# Shaping an antibody against phosphoribosyl-ATP pyrophosphatase

The starting design is an antibody Fv that sits across the helices and an adjoining loop of its target, phosphoribosyl-ATP pyrophosphatase from Euryarchaeota.

Starting design: VH: EVKLQESGGGLVQPGGSMKLSCVASGFEFDDNAMSWVRQSPEKGLEWVAEIDISIAGYATHYAESVKGKFIISRDDSKSRLYLQMNSLRAEDTGIYYCVLKPDFELFEEYWGQGTSVTVSS VL: DIQLTQSPAFMAASPGEKVTITCSVSSSIKTNSLHWYQQKSETSPKPWIYGTEFLASGVPVRFSGSGSGTSYSLTISSMEAEDAATYYCQQSRYYPYTFGGGTKLEIK

Target: MILDELYDVLMDRKINPKEGSYTSKLLYHQKGVNKILEKLGEECVELILAVKDGKREEIVYETADLVYHLLVLLVKLDIKLEEIWKELERRRK

A model of the two together, with the target as the first chain:
């Protein structure tokens, strides 16, 4: 629901790039997908540090940031969010 | 074609009240958080207050210096942002800007031209 | 509150000189929450660099930004007369959002 809405906004930033958009800058960065991969690595470390510090608000913040960059990656690779839901559904069995 | 126009500033005595207004056009007003920023020679730029959108319950945040004195509000049907300023003091003097901060990932900001508020006896 | 300290408060540079302005942040913030504004006299501040490194629309490529944690900078690779202005840093990670005190940059 909220993740589907977020994905659609991020996809719009790919289809209709905006100069003031952080998402568009990531999607069309000169380093290609590697820029998004760098950010994912950074966000993972930030989440780990937030958990080690034991601060709930920071854990929520860093988790949301990580999810955001994961969706940017999926958009970059033209992987539909439905493909992720289908794989998760398969694992329920 | 985003346009932000502040109004309602002027001269006011210490202890007085004043209500600032900002008329917005050229974007979906009800989809965007809005804020006020002020500037004075003594204190420079100061973020004053922010109001979020309907889905976020119109959540508000204030600088400590104005908490309890100022009330930010919005009227989505009229595309207007407001700042009710009470118990005004000399340190509230400055230029007040209406600021559109785009959605969570848009860093393209739009600032109005500002409205001048002078608190003097 | 997160305090931002800019250095220097004032500087002048000749055309062609490299200029570096710093912003020190009292607690660590994320790079996507540190922004720079340019203000010329009699105008409202303009967004200049956002998320530490990304230039706002229309900003010349001689500008760049860098930093992480508590230390950030804005760099002009080759000063031009039109770059004379006051530059502010701002953080948007924690309420209340805060600005630096400004750096006034003049052309010699």
């Amino acid at each position: 629901m909220i993740l589907d809405e977020l994905y659609d906004v991020l996809m719009d930033r790919k289809i209709n790039p905006k100069e003031g958009s952080y998402t568009s800058k990531l999607l069309y960065h000169q380093k290609g997908v590697n820029k998004i991969l760098e950010k994912l690595g950074e966000e993972c470390v930030e989440l780990i540090l937030a958990v080690k510090d034991g601060k709930r608000e920071e854990i929520v913040y860093e988790t949301a940031d990580l999810v955001y960059h994961l969706l940017v990656l999926l958009v970059k690779l033209d992987i539909k969010l439905e493909e992720i839901w289908k794989e998760l559904e398969r694992r329920r069995k | 074609e985003v346009k932000l126009q502040e109004s309602g500033g002027g001269l006011v005595q210490p202890g007085g009240s004043m209500k600032l207004s900002c008329v917005a056009s050229g974007f979906e007003f009800d989809d965007n958080a809005m804020s006020w920023v002020r500037q004075s020679p003594e204190k420079g730029l100061e973020w004053v207050a922010e109001i979020d959108i309907s889905i976020a319950g119109y959540a508000t945040h204030y600088a400590e210096s104005v908490k309890g004195k100022f009330i930010i509000s919005r009227d989505d049907s009229k595309s207007r942002l407001y700042l009710q300023m009470n118990s005004l003091r000399a340190e509230d003097t400055g230029i007040y800007y209406c600021v559109l901060k785009p959605d969570f990932e848009l860093f393209e900001e739009y600032w109005g031209q500002g409205t001048s508020v002078t608190v003097s006896s | 509150d997160i305090q931002l300290t800019q250095s220097p408060a004032f500087m002048a540079a000749s055309p062609g000189e490299k200029v570096t302005i710093t912003c020190s942040v009292s607690s660590s913030i994320k790079t996507n929450s540190l922004h720079w504004y340019q203000q010329k006299s009699e105008t409202s501040p303009k967004p200049w660099i956002y998320g530490t490194e990304f230039l706002a629309s229309g900003v010349p490529v001689r500008f760049s930004g860098s930093g992480s944690g508590t230390s950030y900078s804005l760099t002009i690779s080759s000063m031009e007369a039109e770059d004379a202005a006051t530059y502010y840093c701002q953080q948007s990670r924690y309420y209340p959002y805060t600005f630096g005190g400004g750096t006034k940059l003049e052309i010699k």

Binder residues carry HC (heavy chain) or LC (light chain), while unprefixed residues are the target's. Numbering is sequential along each chain.

In CDR-H3, HC F104 rests on L6, V9 and Y68, and HC E105 pairs with R13. LC K30 forms salt bridges with the acidic patch of E43, E62 and D65, and LC R93 with E58. LC Y50 and LC F54 lie against the stretch from G20 to K25.

Every structure and binding outcome here comes from computer modeling, without measurement. Each round is compared with the parent, the best design so far.

## Round 1

Does LC L34F tend to improve or spoil predicted binding? It tends to improve it, and the change is kept.

Neither side chain at this CDR-L1 position touches the target steadily. Nearby, LC N32 gains hydrogen bonds to Y22 and K39, and LC K30 reaches E46, so the larger ring may help by repositioning the loop.

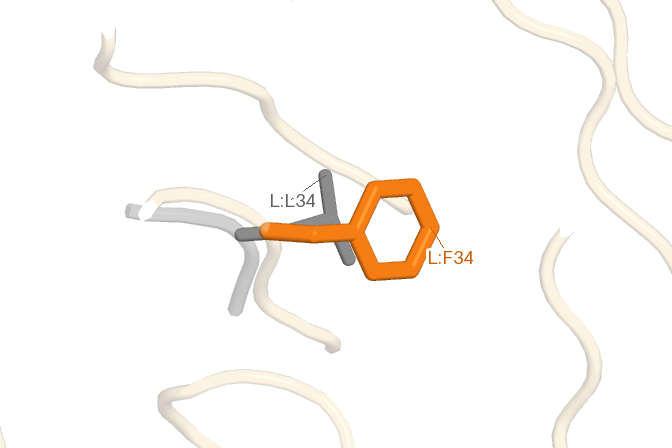
LC L34F, with no target residue near enough to draw; close-ups show old side chains gray, new ones orange and target residues blue. Only one of the repeated predictions is pictured each time, with dashes for its possible hydrogen bonds; the description keeps to bonds found in a majority of the models.

## Round 2

If we make HC N32Y and HC E105D, do we lose affinity? Yes, predicted affinity falls, so the parent stays.

HC 32, in CDR-H1, remains out of contact. The shorter acid at HC 105 still pairs with R13 but gives up Y68 and trades a backbone bond at T23 for one at Y22. LC N32 also loses its hydrogen bonds. Either change could be responsible.

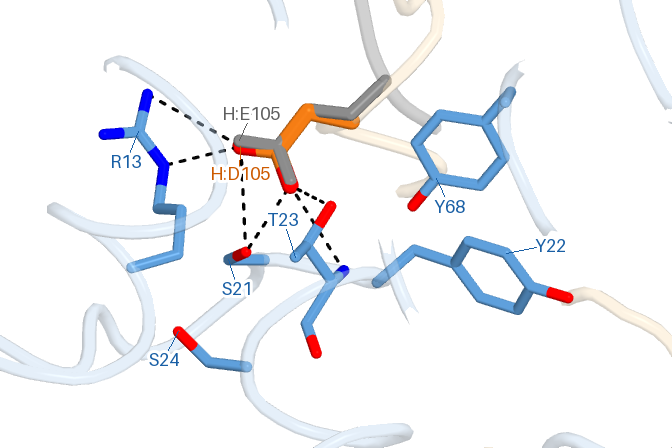
HC E105D with R13, S21, Y22, T23 and Y68.

## Round 3

Is the effect of LC K30N with LC F54V on affinity positive, negative or null? Strongly negative, by prediction, and both are dropped.

The variant cannot be placed reliably on the target. Asparagine lacks the charge that lysine offers the acidic patch, and valine lacks the CDR-L2 ring that covers Y22 and K25. This round cannot separate the two losses.

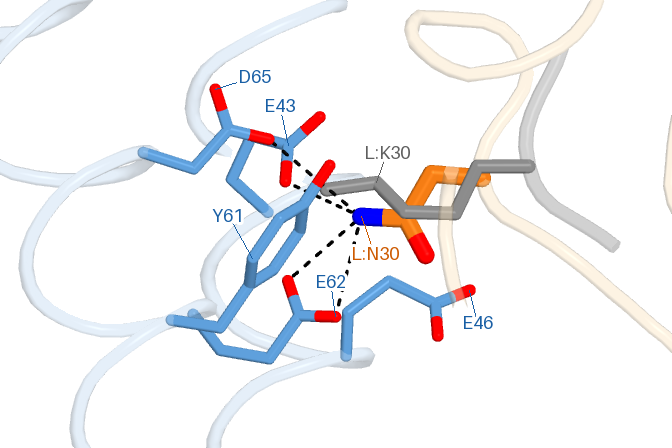
LC K30N with E43, E46, Y61, E62 and D65.

## Round 4

Might a variant with HC E28T, HC F107Y and HC E108F be expected to bind more poorly? No; it should bind better, and it becomes the parent.

HC 107 exchanges packing on K18 and S21 for a hydrogen bond to the G20 backbone. HC 108 leaves G20, and HC 28 stays out of contact. HC D103 takes over the R13 salt bridge from HC E105. The gain may reflect a resettled CDR-H3, but no single change can claim it.

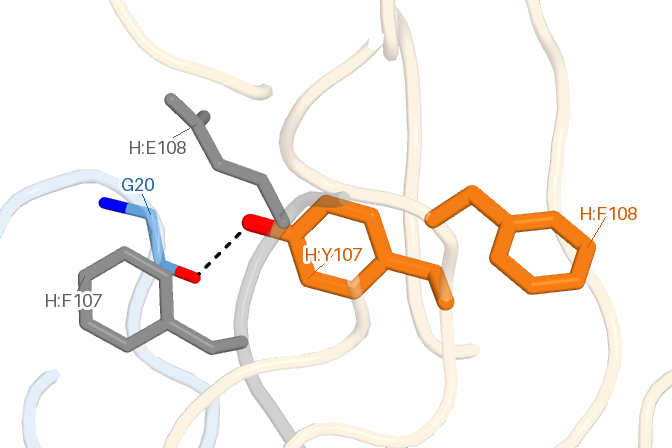
HC F107Y and HC E108F beside G20, with the old binder laid onto the new pose.

## Round 5

With HC F104Y, LC K30R and LC R93N, does the variant retain less affinity than the parent? Yes, far less is predicted, and it is set aside.

HC Y104 still meets L6 and V9, and LC R30 keeps lysine's salt bridges. In CDR-L3, neutral LC N93 loses the bridges to E58 and E62, and LC Y94 leaves E58. The missing charge is a plausible cause, though not isolated.

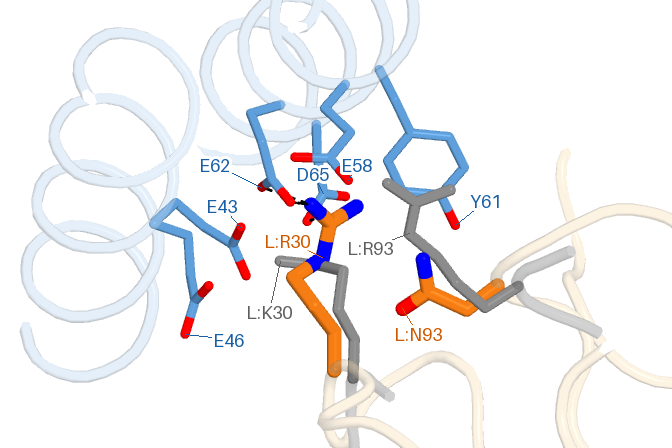
LC K30R and LC R93N with E43, E58, Y61, E62 and D65.

## Round 6

Are HC Y110I and LC F54Y harmful or helpful to the complex? Harmful to predicted binding; the parent stands.

HC 110 loses only a faint touch on K18. LC Y54 keeps Y22 and K25 but loses H29, while LC Y50 drops its bond to the E19 backbone. The added hydroxyl may disturb a close fit.

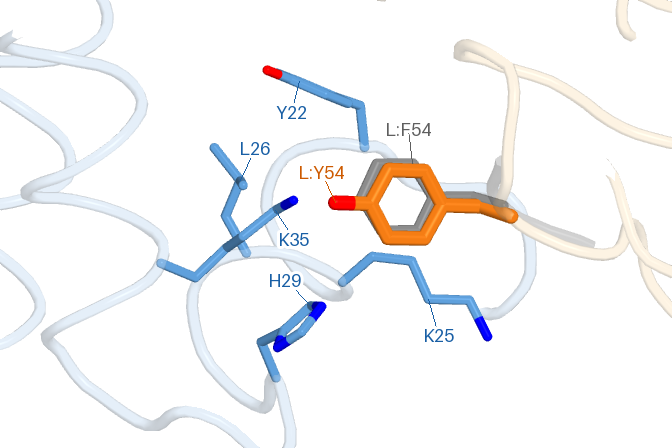
LC F54Y with Y22, K25, L26, H29 and K35.

## Round 7

Do HC P102Y and HC F104L tend to improve or spoil predicted binding? They tend to improve it, and both are carried forward.

HC 102 only grazes K18, before and after. Leucine at HC 104 keeps a nonpolar contact with L6 but lets go of V9. These contacts do not explain the gain; replacing proline might let CDR-H3 relax.

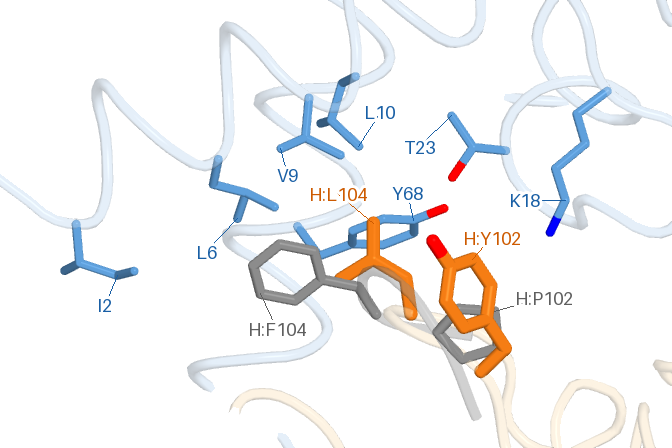
HC F104L and HC P102Y with L6, V9, L10, K18 and Y68.

## Round 8

If we make HC Y102F and LC Y50N, do we lose affinity? Yes, predicted affinity falls sharply, and neither is kept.

HC 102 still just brushes K18. The framework residue LC Y50 spreads over G20, S21, Y22 and K25, whereas asparagine offers only a hydrogen bond to the G20 backbone. Lost packing seems the likelier cause, despite a new bond from LC S57 to E19.

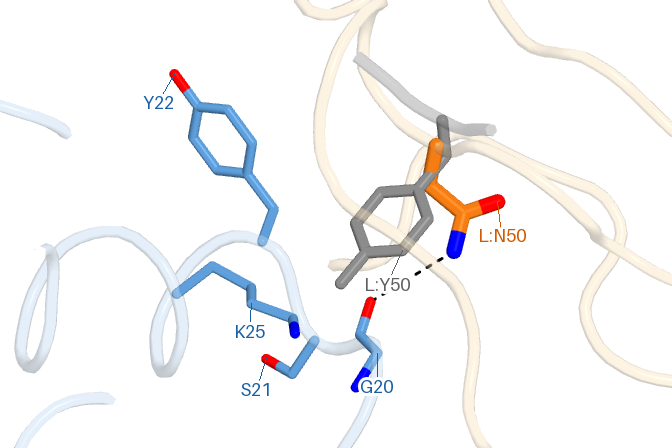
LC Y50N with G20, S21, Y22 and K25.

## Round 9

Is the effect of HC Y102W with LC N32H positive, negative or null? Strongly negative for predicted affinity, so the parent remains.

Tryptophan presses more fully against K18, and histidine preserves asparagine's contacts with Y22 and D65. However, the salt bridges from HC D103 to R13 and HC E109 to K18 disappear. The added bulk may push these pairs apart.

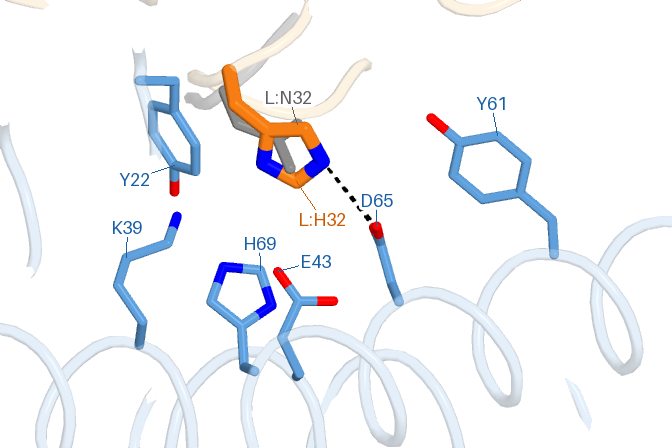
LC N32H with Y22, K39, E43, Y61, D65 and H69.

## Round 10

Might LC F54V alone be expected to bind more poorly? Yes, much poorer binding is expected, and phenylalanine stays.

No dependable binding arrangement emerges. Short, branched valine probably cannot span Y22, K25 and H29 as the flat ring does. Since this change is damaging by itself, round 3 tells us little about LC K30N.

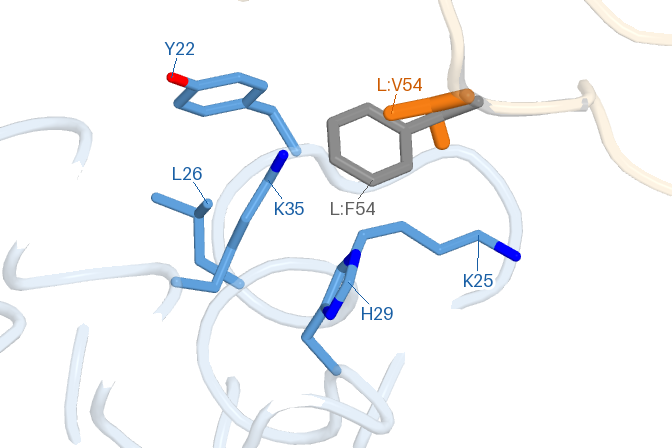
LC F54V, laid onto the earlier design's pose, with Y22, K25, L26, H29 and K35.

## Round 11

Does the variant with LC Y50L and LC S92Y retain less affinity than the parent? Yes, far less in the model, so it is discarded.

Leucine merely skims G20, abandoning S21, Y22 and K25. LC 92 goes from no steady contact to a light touch on Y61, and HC L104 gains L10 and Y68. Nonpolar character at LC 50 seems insufficient without the ring's breadth.

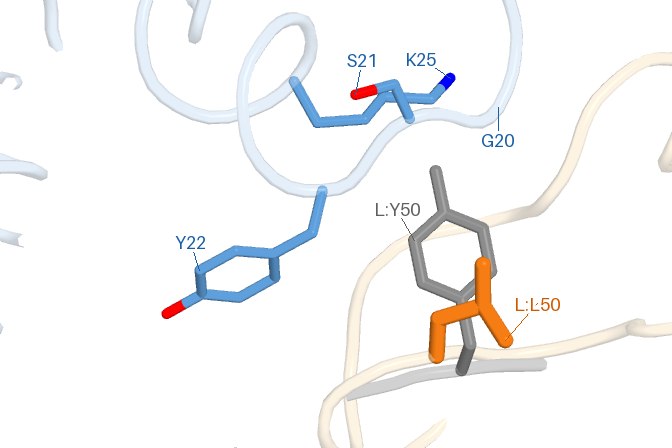
LC Y50L with G20, S21, Y22 and K25.

## Round 12

Are HC Y102S, HC E105I and LC Y50R harmful or helpful? Very harmful to predicted binding, and none is adopted.

The modeled placement becomes uncertain. Serine replaces a ring that hardly meets K18, isoleucine removes the acid beside S21 and Y22, and arginine replaces tyrosine's broad packing with a positive charge near K25. Any of these could contribute.

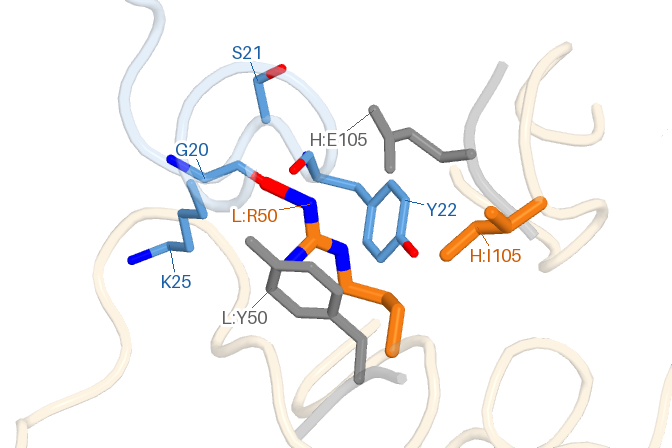
LC Y50R and HC E105I with G20, S21, Y22 and K25.

## Round 13

Do HC E105V and LC S57N tend to improve or spoil predicted binding? They spoil it badly, leaving the parent in place.

In the parent, HC E105 lies against S21 and bonds to the Y22 backbone, while LC S57 rests on E19. The variant finds no trustworthy fit, perhaps because valine's side chain cannot hydrogen-bond, though LC S57N may share the blame.

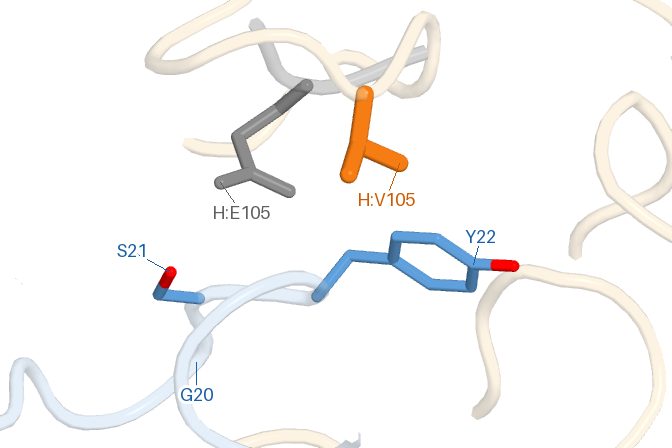
HC E105V with G20, S21 and Y22.

## Round 14

If we make HC L106A and LC F54W, do we lose affinity? Yes, predicted affinity drops steeply, and both are rejected.

Where the variant sits is unclear. HC L106 has only a marginal contact with Y61 to lose. Tryptophan may overfill the space by Y22, K25 and H29, which would fit a site closely matched to phenylalanine.

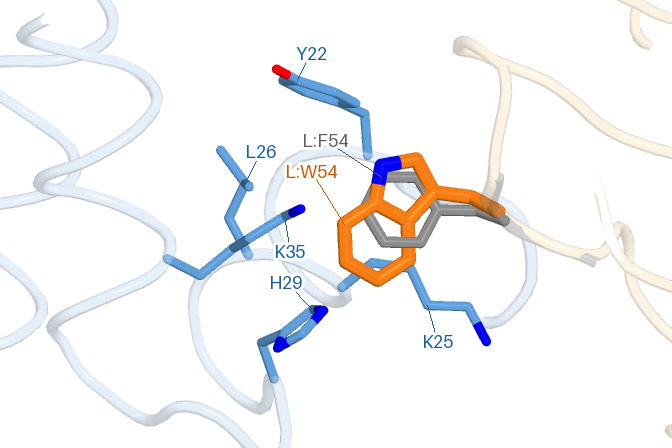
LC F54W, laid onto the earlier design's pose, with Y22, K25, L26, H29 and K35.

## Round 15

Is the effect of HC N32Y, HC D103G and HC E105D positive, negative or null? Strongly negative for predicted affinity; the parent is unchanged.

No convincing complex forms in the model. HC N32 has no steady contact to lose, but glycine removes R13's partner, and aspartate shortens the reach toward S21 and Y22. Round 2 already disfavors the other changes as a pair, so glycine's share is unknown.

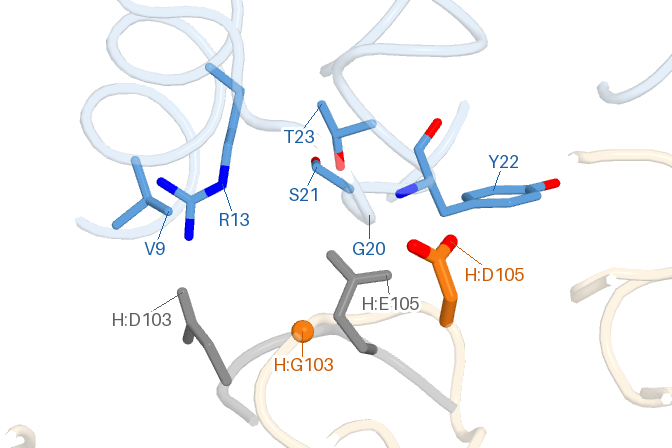
HC E105D and HC D103G, laid onto the earlier design's pose, with R13, S21, Y22 and T23.

## Round 16

Might a variant with HC D103S and HC E109Y be expected to bind more poorly? Yes, far poorer binding is expected, and it is passed over.

Neutral residues replace the acids that pair with R13 and K18, and the binder's position is left unresolved. These charge pairs may anchor CDR-H3, though their separate worth is untested.

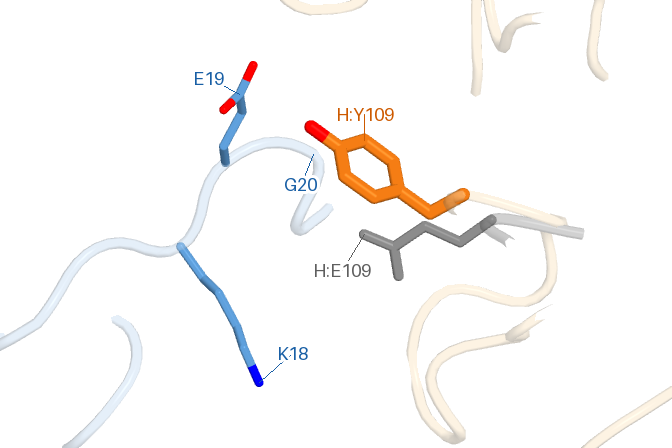
HC E109Y with K18, E19 and G20.

## Round 17

With HC Y102K and LC R93Y, does the variant retain less affinity than the parent? Yes, much less is predicted, so the parent holds.

Lysine brings a like charge close to K18. LC Y93 keeps the packing on Y61 but turns the E62 salt bridge into a hydrogen bond. Both plausibly worsen the charge match.

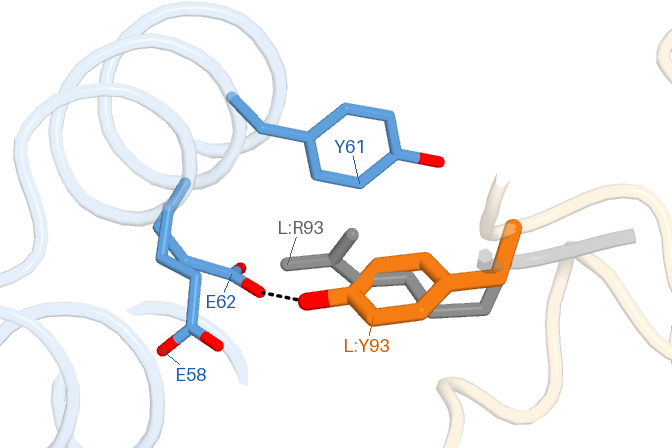
LC R93Y with E58, Y61 and E62.

## What this target wants from a binder

The best design comes from round 7 and is predicted to bind far better than the start, with a confidently modeled interface. It carries LC L34F, HC E28T, HC P102Y, HC F104L, HC F107Y and HC E108F.

Final design: VH: EVKLQESGGGLVQPGGSMKLSCVASGFTFDDNAMSWVRQSPEKGLEWVAEIDISIAGYATHYAESVKGKFIISRDDSKSRLYLQMNSLRAEDTGIYYCVLKYDLELYFEYWGQGTSVTVSS VL: DIQLTQSPAFMAASPGEKVTITCSVSSSIKTNSFHWYQQKSETSPKPWIYGTEFLASGVPVRFSGSGSGTSYSLTISSMEAEDAATYYCQQSRYYPYTFGGGTKLEIK

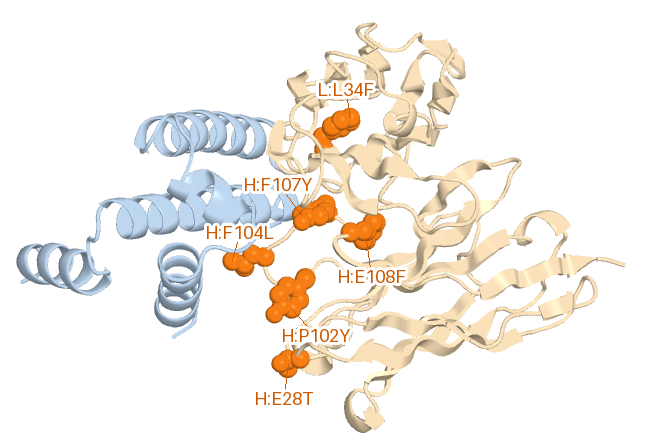
The final complex, with the target pale blue, the binder pale orange and side chains that differ from the start as orange spheres.

The predictions favor matched charges: acids at HC 103 and HC 109 for R13 and K18, LC E53 for K35, and positive side chains at LC 30 and LC 93 for the acidic helical surface around E62.

They also favor tyrosine at LC 50 and phenylalanine at LC 54, covering G20 to H29, with nonpolar HC L104 on L6. HC E105 and HC Y107 bond to the target's backbone, while LC T31 and LC N32 bond to K39 and D65. Phenylalanine at LC 34 appears to help indirectly.

The models argue against resizing the ring at LC 54, removing the one at LC 50, shortening HC E105 or making it nonpolar, neutralizing the paired charges, and placing a positive charge beside K18. Only LC L34F and LC F54V are tested alone, so the other preferences are inferences from contacts and combined changes.